Scientist: What surface does our nanobody cover on the target, a bAvd-like domain-containing protein from Burkholderiales?

The target is: MAIHTSLPIYKVAYDLLDVVTDLVKNMQRDFKRSIGEKINLECIEITVLVFRANVAQDKAPHLMELLERLEVINLLVRLAMDKRLISKKAYAAAVELTTSIGKQANGWRNSARRPLHGSQGLHD

The starting binder is: QLQLVESGGGLVQAGGSLRLSCTASGSTLMMGWFRQGPGKEREFVAVILILKGITYYVDSVKGRFTISRDNAKNTLYLQMNSLKSEDTAVYYCAALAESDPDYMYWGKGTRVTVSS

Colleague: It covers a helical face with hydrophobic side chains bordered by charged ones. Every structure and binding outcome here is computed, not measured. Numbering is sequential along each chain, with no antibody scheme. Each round applies swaps to the parent, the best binder so far.

Scientist: Binder Tyr103, in the CDR3 loop, only grazes target Tyr10. Does Y103K improve complementarity?

Colleague: No, predicted binding is about unchanged, so the parent stays. Lysine also just grazes that ring, suggesting neither residue contributes much here.

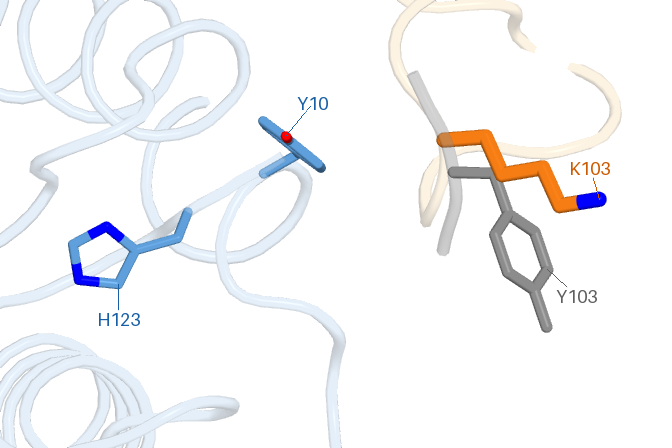
Y103K with target Tyr10 and His123, showing the old side chain in gray, the new in orange and target residues in blue. These views use one predicted model apiece and draw its polar contacts as dashes; the text counts only contacts that most of the models share.

Scientist: Binder Leu96, early in CDR3, rests against target Tyr10. Does L96M cost us anything?

Colleague: No cost; predicted binding holds, and the parent stays. Methionine also reaches target Tyr14, but the pose shifts and binder Met30 leaves target Thr47 and Phe51. Gains and losses may cancel.

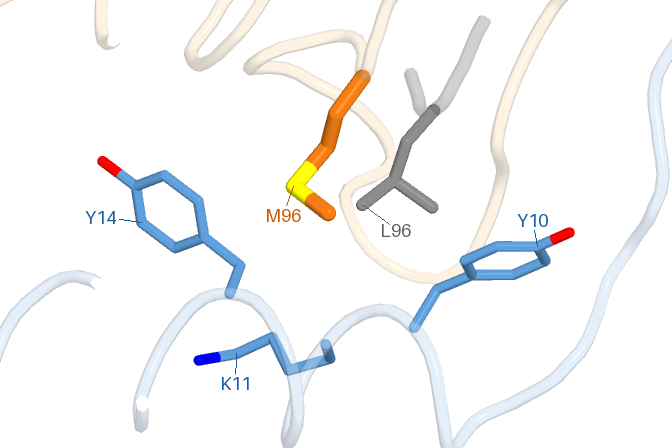
L96M with target Tyr10, Lys11 and Tyr14.

Scientist: In CDR2, binder Leu51 brushes target Tyr14, while binder Lys52 forms salt bridges with target Asp18 and Asp22 and a hydrogen bond with Thr21. Is L51K+K52H predicted to be an improvement?

Colleague: Yes, an improvement, and it becomes the parent. Binder Lys51 takes over the bridge to target Asp18, while the histidine hydrogen-bonds to that aspartate and touches target Thr21. Binder Asp102 gains a backbone hydrogen bond with target Leu7. Engaging the aspartate from both positions may help, though neither swap can be credited alone.

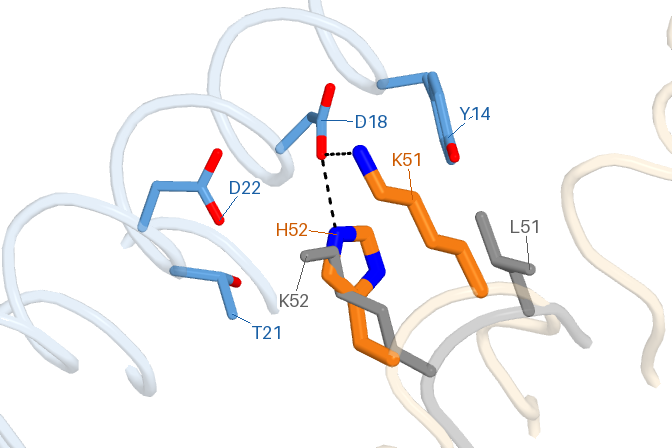
L51K+K52H with target Tyr14, Asp18, Thr21 and Asp22.

Scientist: Binder Tyr56 lies against target Ile44, Glu45 and Val48, hydrogen-bonding to the glutamate; binder Leu96 touches target Tyr10 and Tyr14. Which way does binding move with Y56R+L96I?

Colleague: Neither way appreciably, in the prediction, so the parent stays. Arginine forms a salt bridge with target Glu45, and isoleucine meets target Tyr10 and Phe51. The pose shifts, apparently trading comparable contacts.

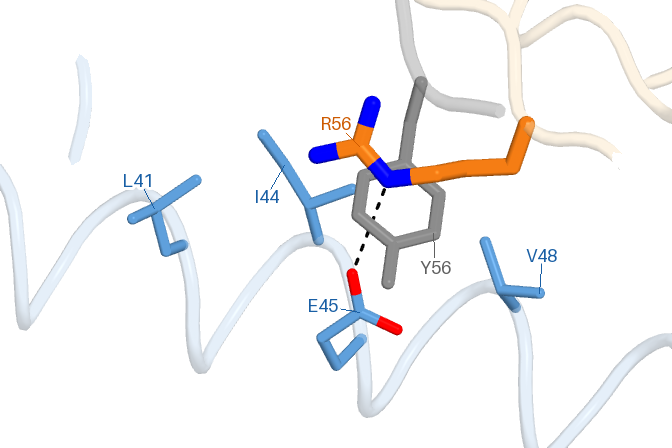
Y56R with target Ile44, Glu45 and Val48.

Scientist: Binder Tyr103 now leans on target Thr5 and Ser6. Might Y103T bind more poorly?

Colleague: No, it is expected to bind better and is carried forward. Threonine hydrogen-bonds to target Ser6. Binder Met104 gains a backbone bond with target Thr5, and binder Tyr105 and Trp106 meet target His4 and Ile3, respectively. Threonine favors extended backbones, which probably helps CDR3 pair with the target's N-terminal strand.

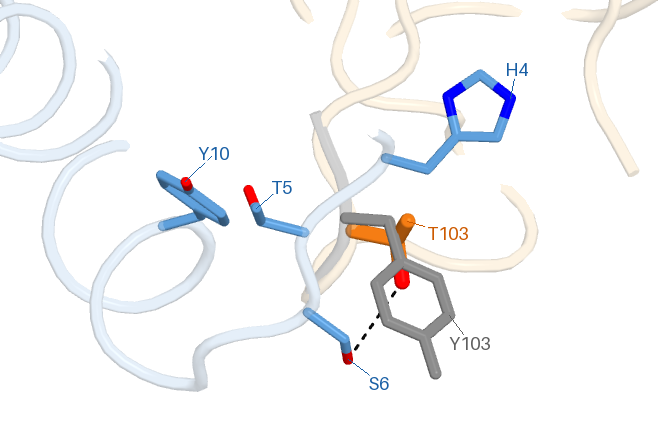
Y103T with target His4, Thr5 and Ser6.

Scientist: Binder Thr103 touches and hydrogen-bonds to target Ser6. Judge T103S: does binding drop?

Colleague: Yes, predicted binding drops. Serine keeps a hydroxyl but loses the bond, only skimming the strand. Threonine's methyl branch may hold the hydroxyl in position.

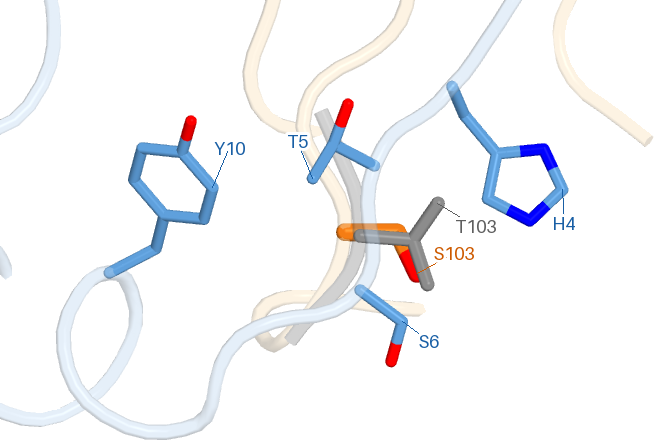
T103S with target His4, Thr5 and Ser6.

Scientist: Starting again from binder Thr103 bonded to target Ser6, does T103P improve the fit?

Colleague: No, modelled binding worsens. Proline makes no lasting contact, and the backbone bonds to target Thr5 and Leu7 disappear. Its constrained ring and missing amide hydrogen probably disrupt strand pairing.

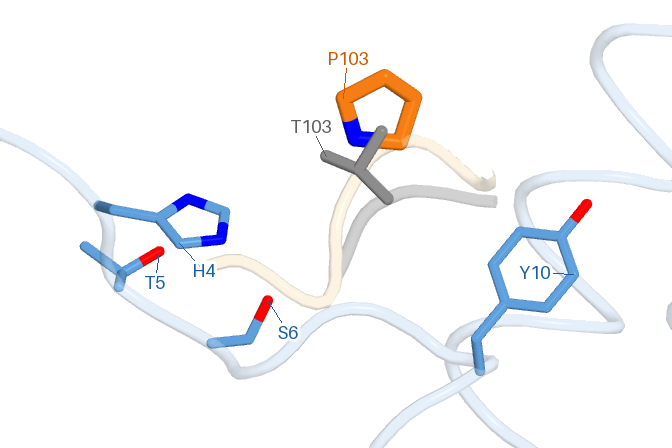
T103P with target His4, Thr5 and Ser6.

Scientist: Binder Pro101, also in CDR3, sits against target Lys11. Does P101F cost us anything?

Colleague: Yes, a great deal of predicted binding is lost. Phenylalanine still touches that lysine, but binder Thr103 separates from target Ser6. Proline may matter for shaping the loop.

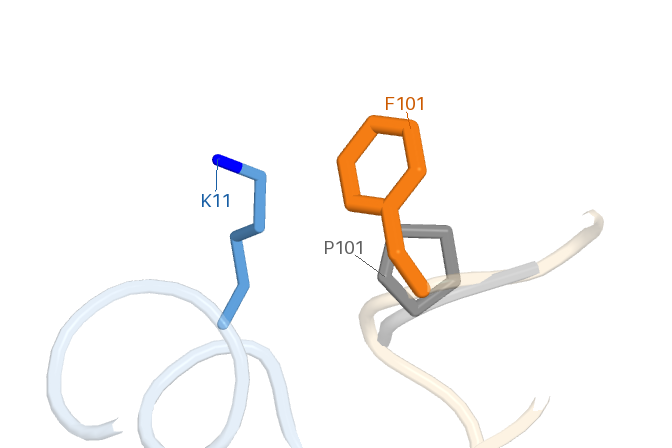
P101F with target Lys11.

Scientist: Binder Tyr56 still contacts target Ile44, Glu45 and Val48, and binder Leu96 meets target Tyr10. Is Y56R+L96Y predicted to improve on the parent?

Colleague: No, it is a large step backward. Arginine again bridges to target Glu45 and tyrosine touches target Tyr10 and Phe51, but hydrogen bonds to target Leu7 and Thr21 vanish. Since Y56R+L96I is tolerated, suspicion falls on tyrosine's bulk, although the parents differ and neither swap is isolated.

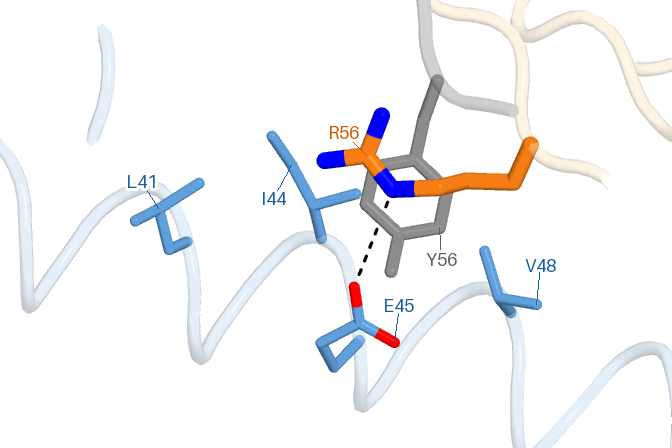
Y56R with target Leu41, Ile44, Glu45 and Val48.

Scientist: L96R alone replaces the binder leucine beside target Tyr10. In which direction does binding go?

Colleague: Sharply downward, by prediction. Arginine keeps that contact, but binder Thr103 loses target Ser6. A long, charged residue probably fits poorly where medium-sized hydrophobic ones are accepted.

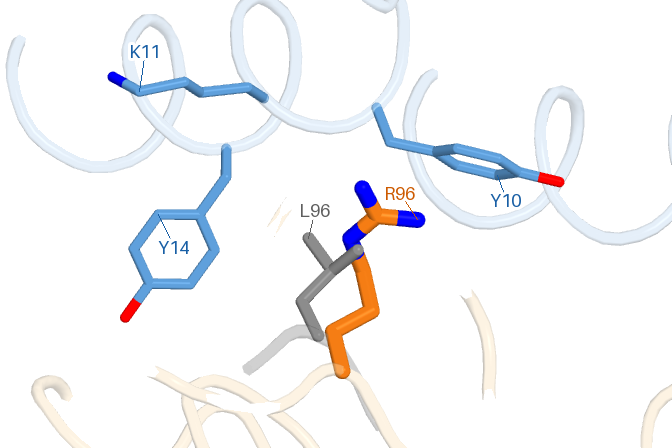
L96R with target Tyr10, Lys11 and Tyr14.

Scientist: Binder Leu29, in CDR1, rests on target Tyr14. Might L29F weaken binding?

Colleague: Yes, poorer binding is expected. Phenylalanine touches target Tyr10 and Tyr14, and its backbone hydrogen-bonds to the latter. However, the pose shifts and bonds to target Leu7, Thr21 and Gln57 are lost, apparently outweighing the local gain.

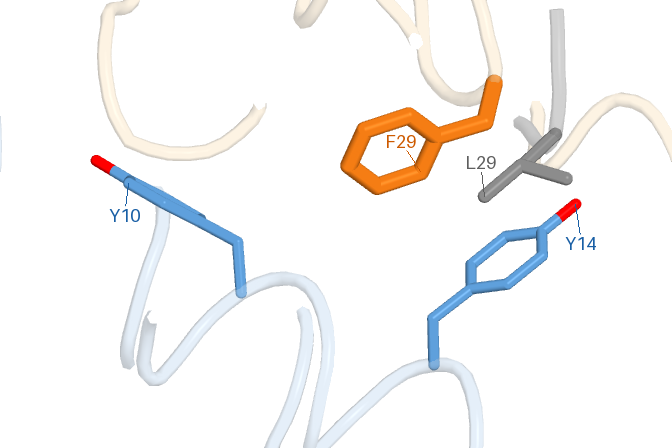
L29F with target Tyr10 and Tyr14.

Scientist: Binder Tyr56 spans target Ile44, Glu45 and Val48, and binder Pro101 meets target Lys11. Does binding drop with Y56L+P101G?

Colleague: Yes, computed binding drops steeply. Leucine retains only target Ile44, glycine hardly reaches the target, and the bond to target Ser6 goes. Lost packing and a looser loop could both contribute; this round cannot separate them.

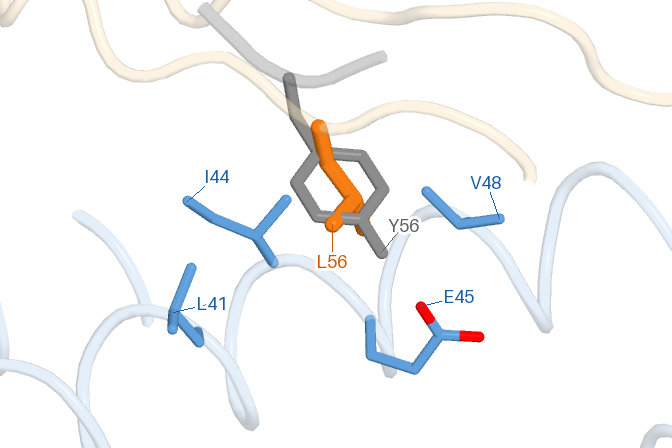
Y56L with target Ile44, Glu45 and Val48.

Scientist: Binder Asp102 pairs with target Leu7 through the backbone and touches target Pro8, while binder Thr103 bonds to target Ser6. Does D102N+T103Q improve complementarity?

Colleague: No, predicted binding worsens. Asparagine keeps only target Pro8, glutamine grazes target Tyr10, and the strand pairing comes apart. Losing threonine could explain this, but either swap may contribute.

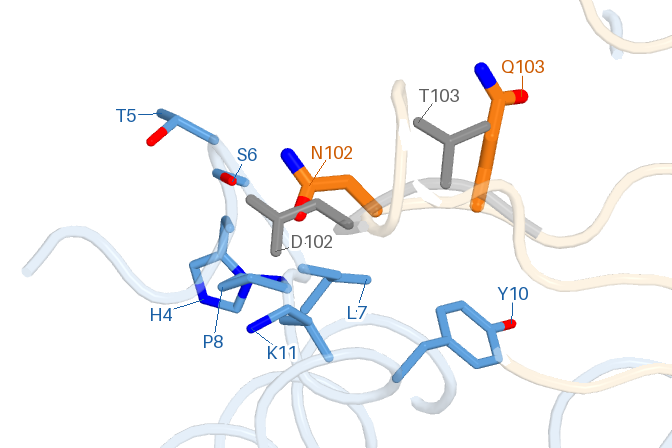
D102N+T103Q with target Thr5, Ser6, Leu7 and Pro8.

Scientist: Binder Tyr105, ending CDR3, lies against target His4. Is there a cost to Y105N?

Colleague: Yes, modelled binding weakens. Asparagine finds no stable partner, and contacts with target Ile3 and Ser6 go too. The large ring probably steadies this stretch against the strand.

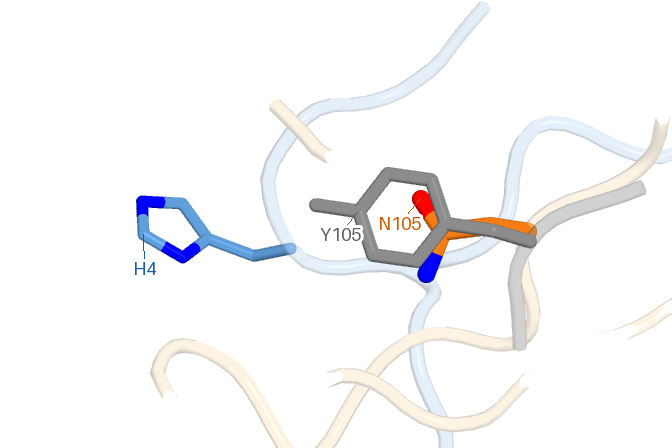
Y105N with target His4.

Scientist: Binder Ile54, in CDR2, touches target Thr21. Is I54V predicted to beat the parent?

Colleague: No, it is a step backward. Valine scarcely reaches target Thr21 or Ile44, and binder His52 loses its hydrogen bond to that threonine. Isoleucine's extra carbon seems to supply useful reach.

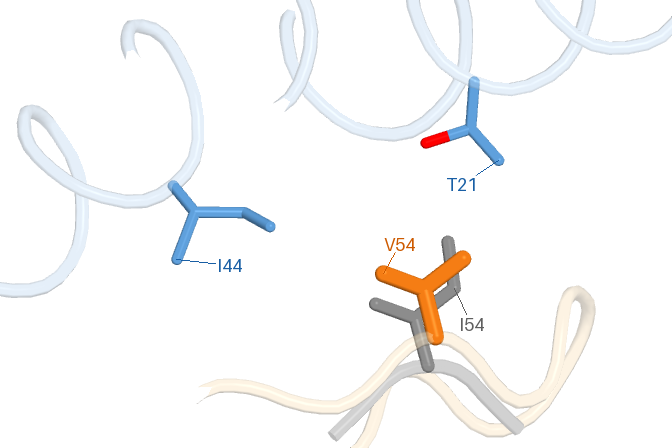
I54V with target Thr21 and Ile44.

Scientist: Returning to binder Tyr105 against target His4, which way does Y105H move binding?

Colleague: Downward: predicted binding deteriorates. Histidine makes no persistent contact, and binder Thr103 loses target Ser6. A smaller, more polar ring apparently cannot stand in for tyrosine.

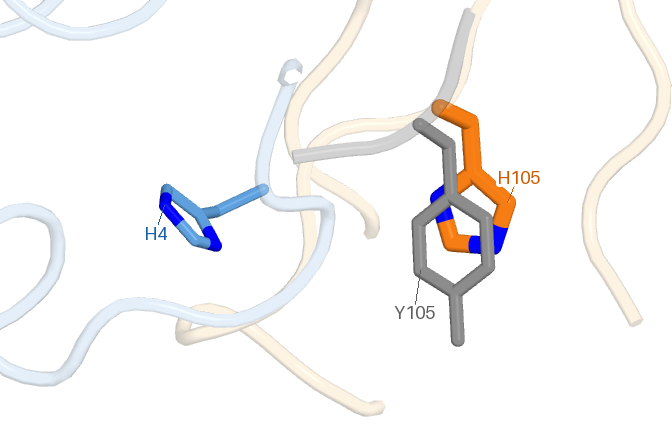
Y105H with target His4.

Scientist: Binder Leu49, near the start of CDR2, contacts target Leu17. Might L49F bind more poorly?

Colleague: No, it is expected to bind better and becomes the parent. Phenylalanine spans target Tyr14, Leu17 and Thr47, plausibly filling space between the helices. Binder Trp106 gains a backbone bond with target Ile3, although binder His52 loses its bond to target Thr21.

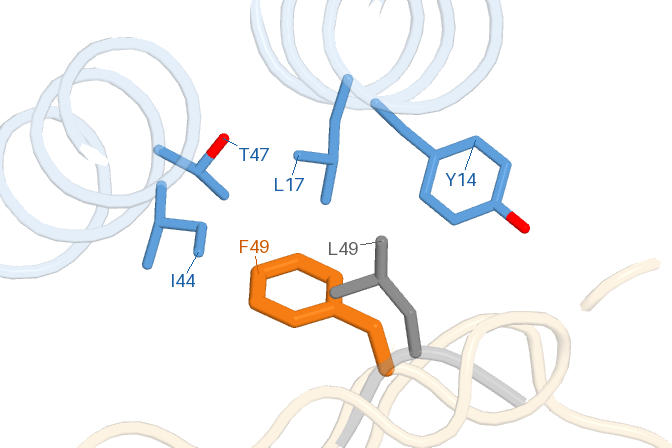
L49F with target Tyr14, Leu17 and Thr47.

Scientist: Binder Asp102 has its backbone bond to target Leu7 and touches target Pro8. Judge D102H: does binding drop?

Colleague: No, it holds steady in the prediction, and the parent stays. Histidine keeps both contacts and adds target Lys11. The hydrogen bond uses the backbone, which may explain why such a different side chain is tolerated.

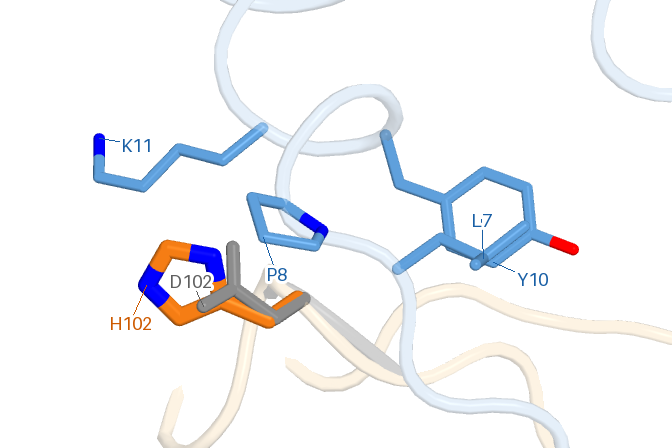
D102H with target Leu7, Pro8 and Lys11.

Scientist: Which design is best overall?

Colleague: The one carrying L49F+L51K+K52H+Y103T. Its predicted binding is far better than the starting binder's, and its interface is modelled with confidence.

Its sequence is: QLQLVESGGGLVQAGGSLRLSCTASGSTLMMGWFRQGPGKEREFVAVIFIKHGITYYVDSVKGRFTISRDNAKNTLYLQMNSLKSEDTAVYYCAALAESDPDTMYWGKGTRVTVSS

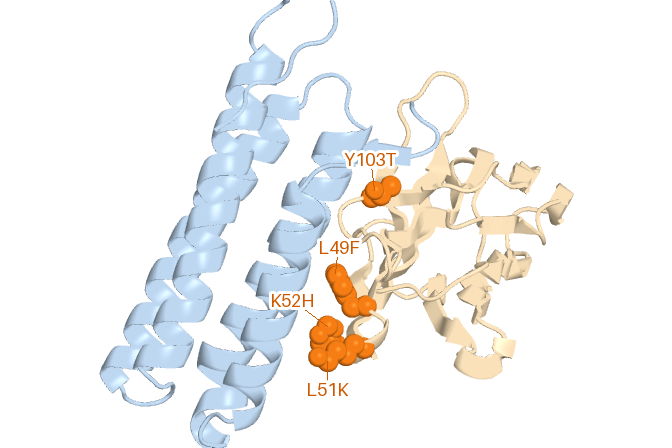
The final complex, with the target pale blue, the binder pale orange and the side chains changed by L49F+L51K+K52H+Y103T as orange spheres.

Scientist: What does this target want from a binder?

Colleague: The predictions favor hydrophobic cover on the helices, with polar partners at the edges. Binder Phe49 reaches between the helices, Ile54 and Tyr56 cover target Ile44, and the tyrosine also hydrogen-bonds to target Glu45. Binder Lys51 and His52 offer target Asp18 a positive charge and a hydrogen bond. Binder Phe34, Phe44 and Met104 add hydrophobic cover, though no swap tests them.

They also favor backbone pairing with the target's N-terminal strand. On the binder, that seems to call for rigid Pro101, branched and hydroxyl-bearing Thr103, and the large ring of Tyr105, while position 102 accepts aspartate or histidine.

Binder position 96 is best kept medium-sized and hydrophobic. The predictions discourage arginine there, phenylalanine at 29 or 101, and smaller residues at 54 or 105. Above all, they warn against gaining a local contact at the expense of the strand pairing.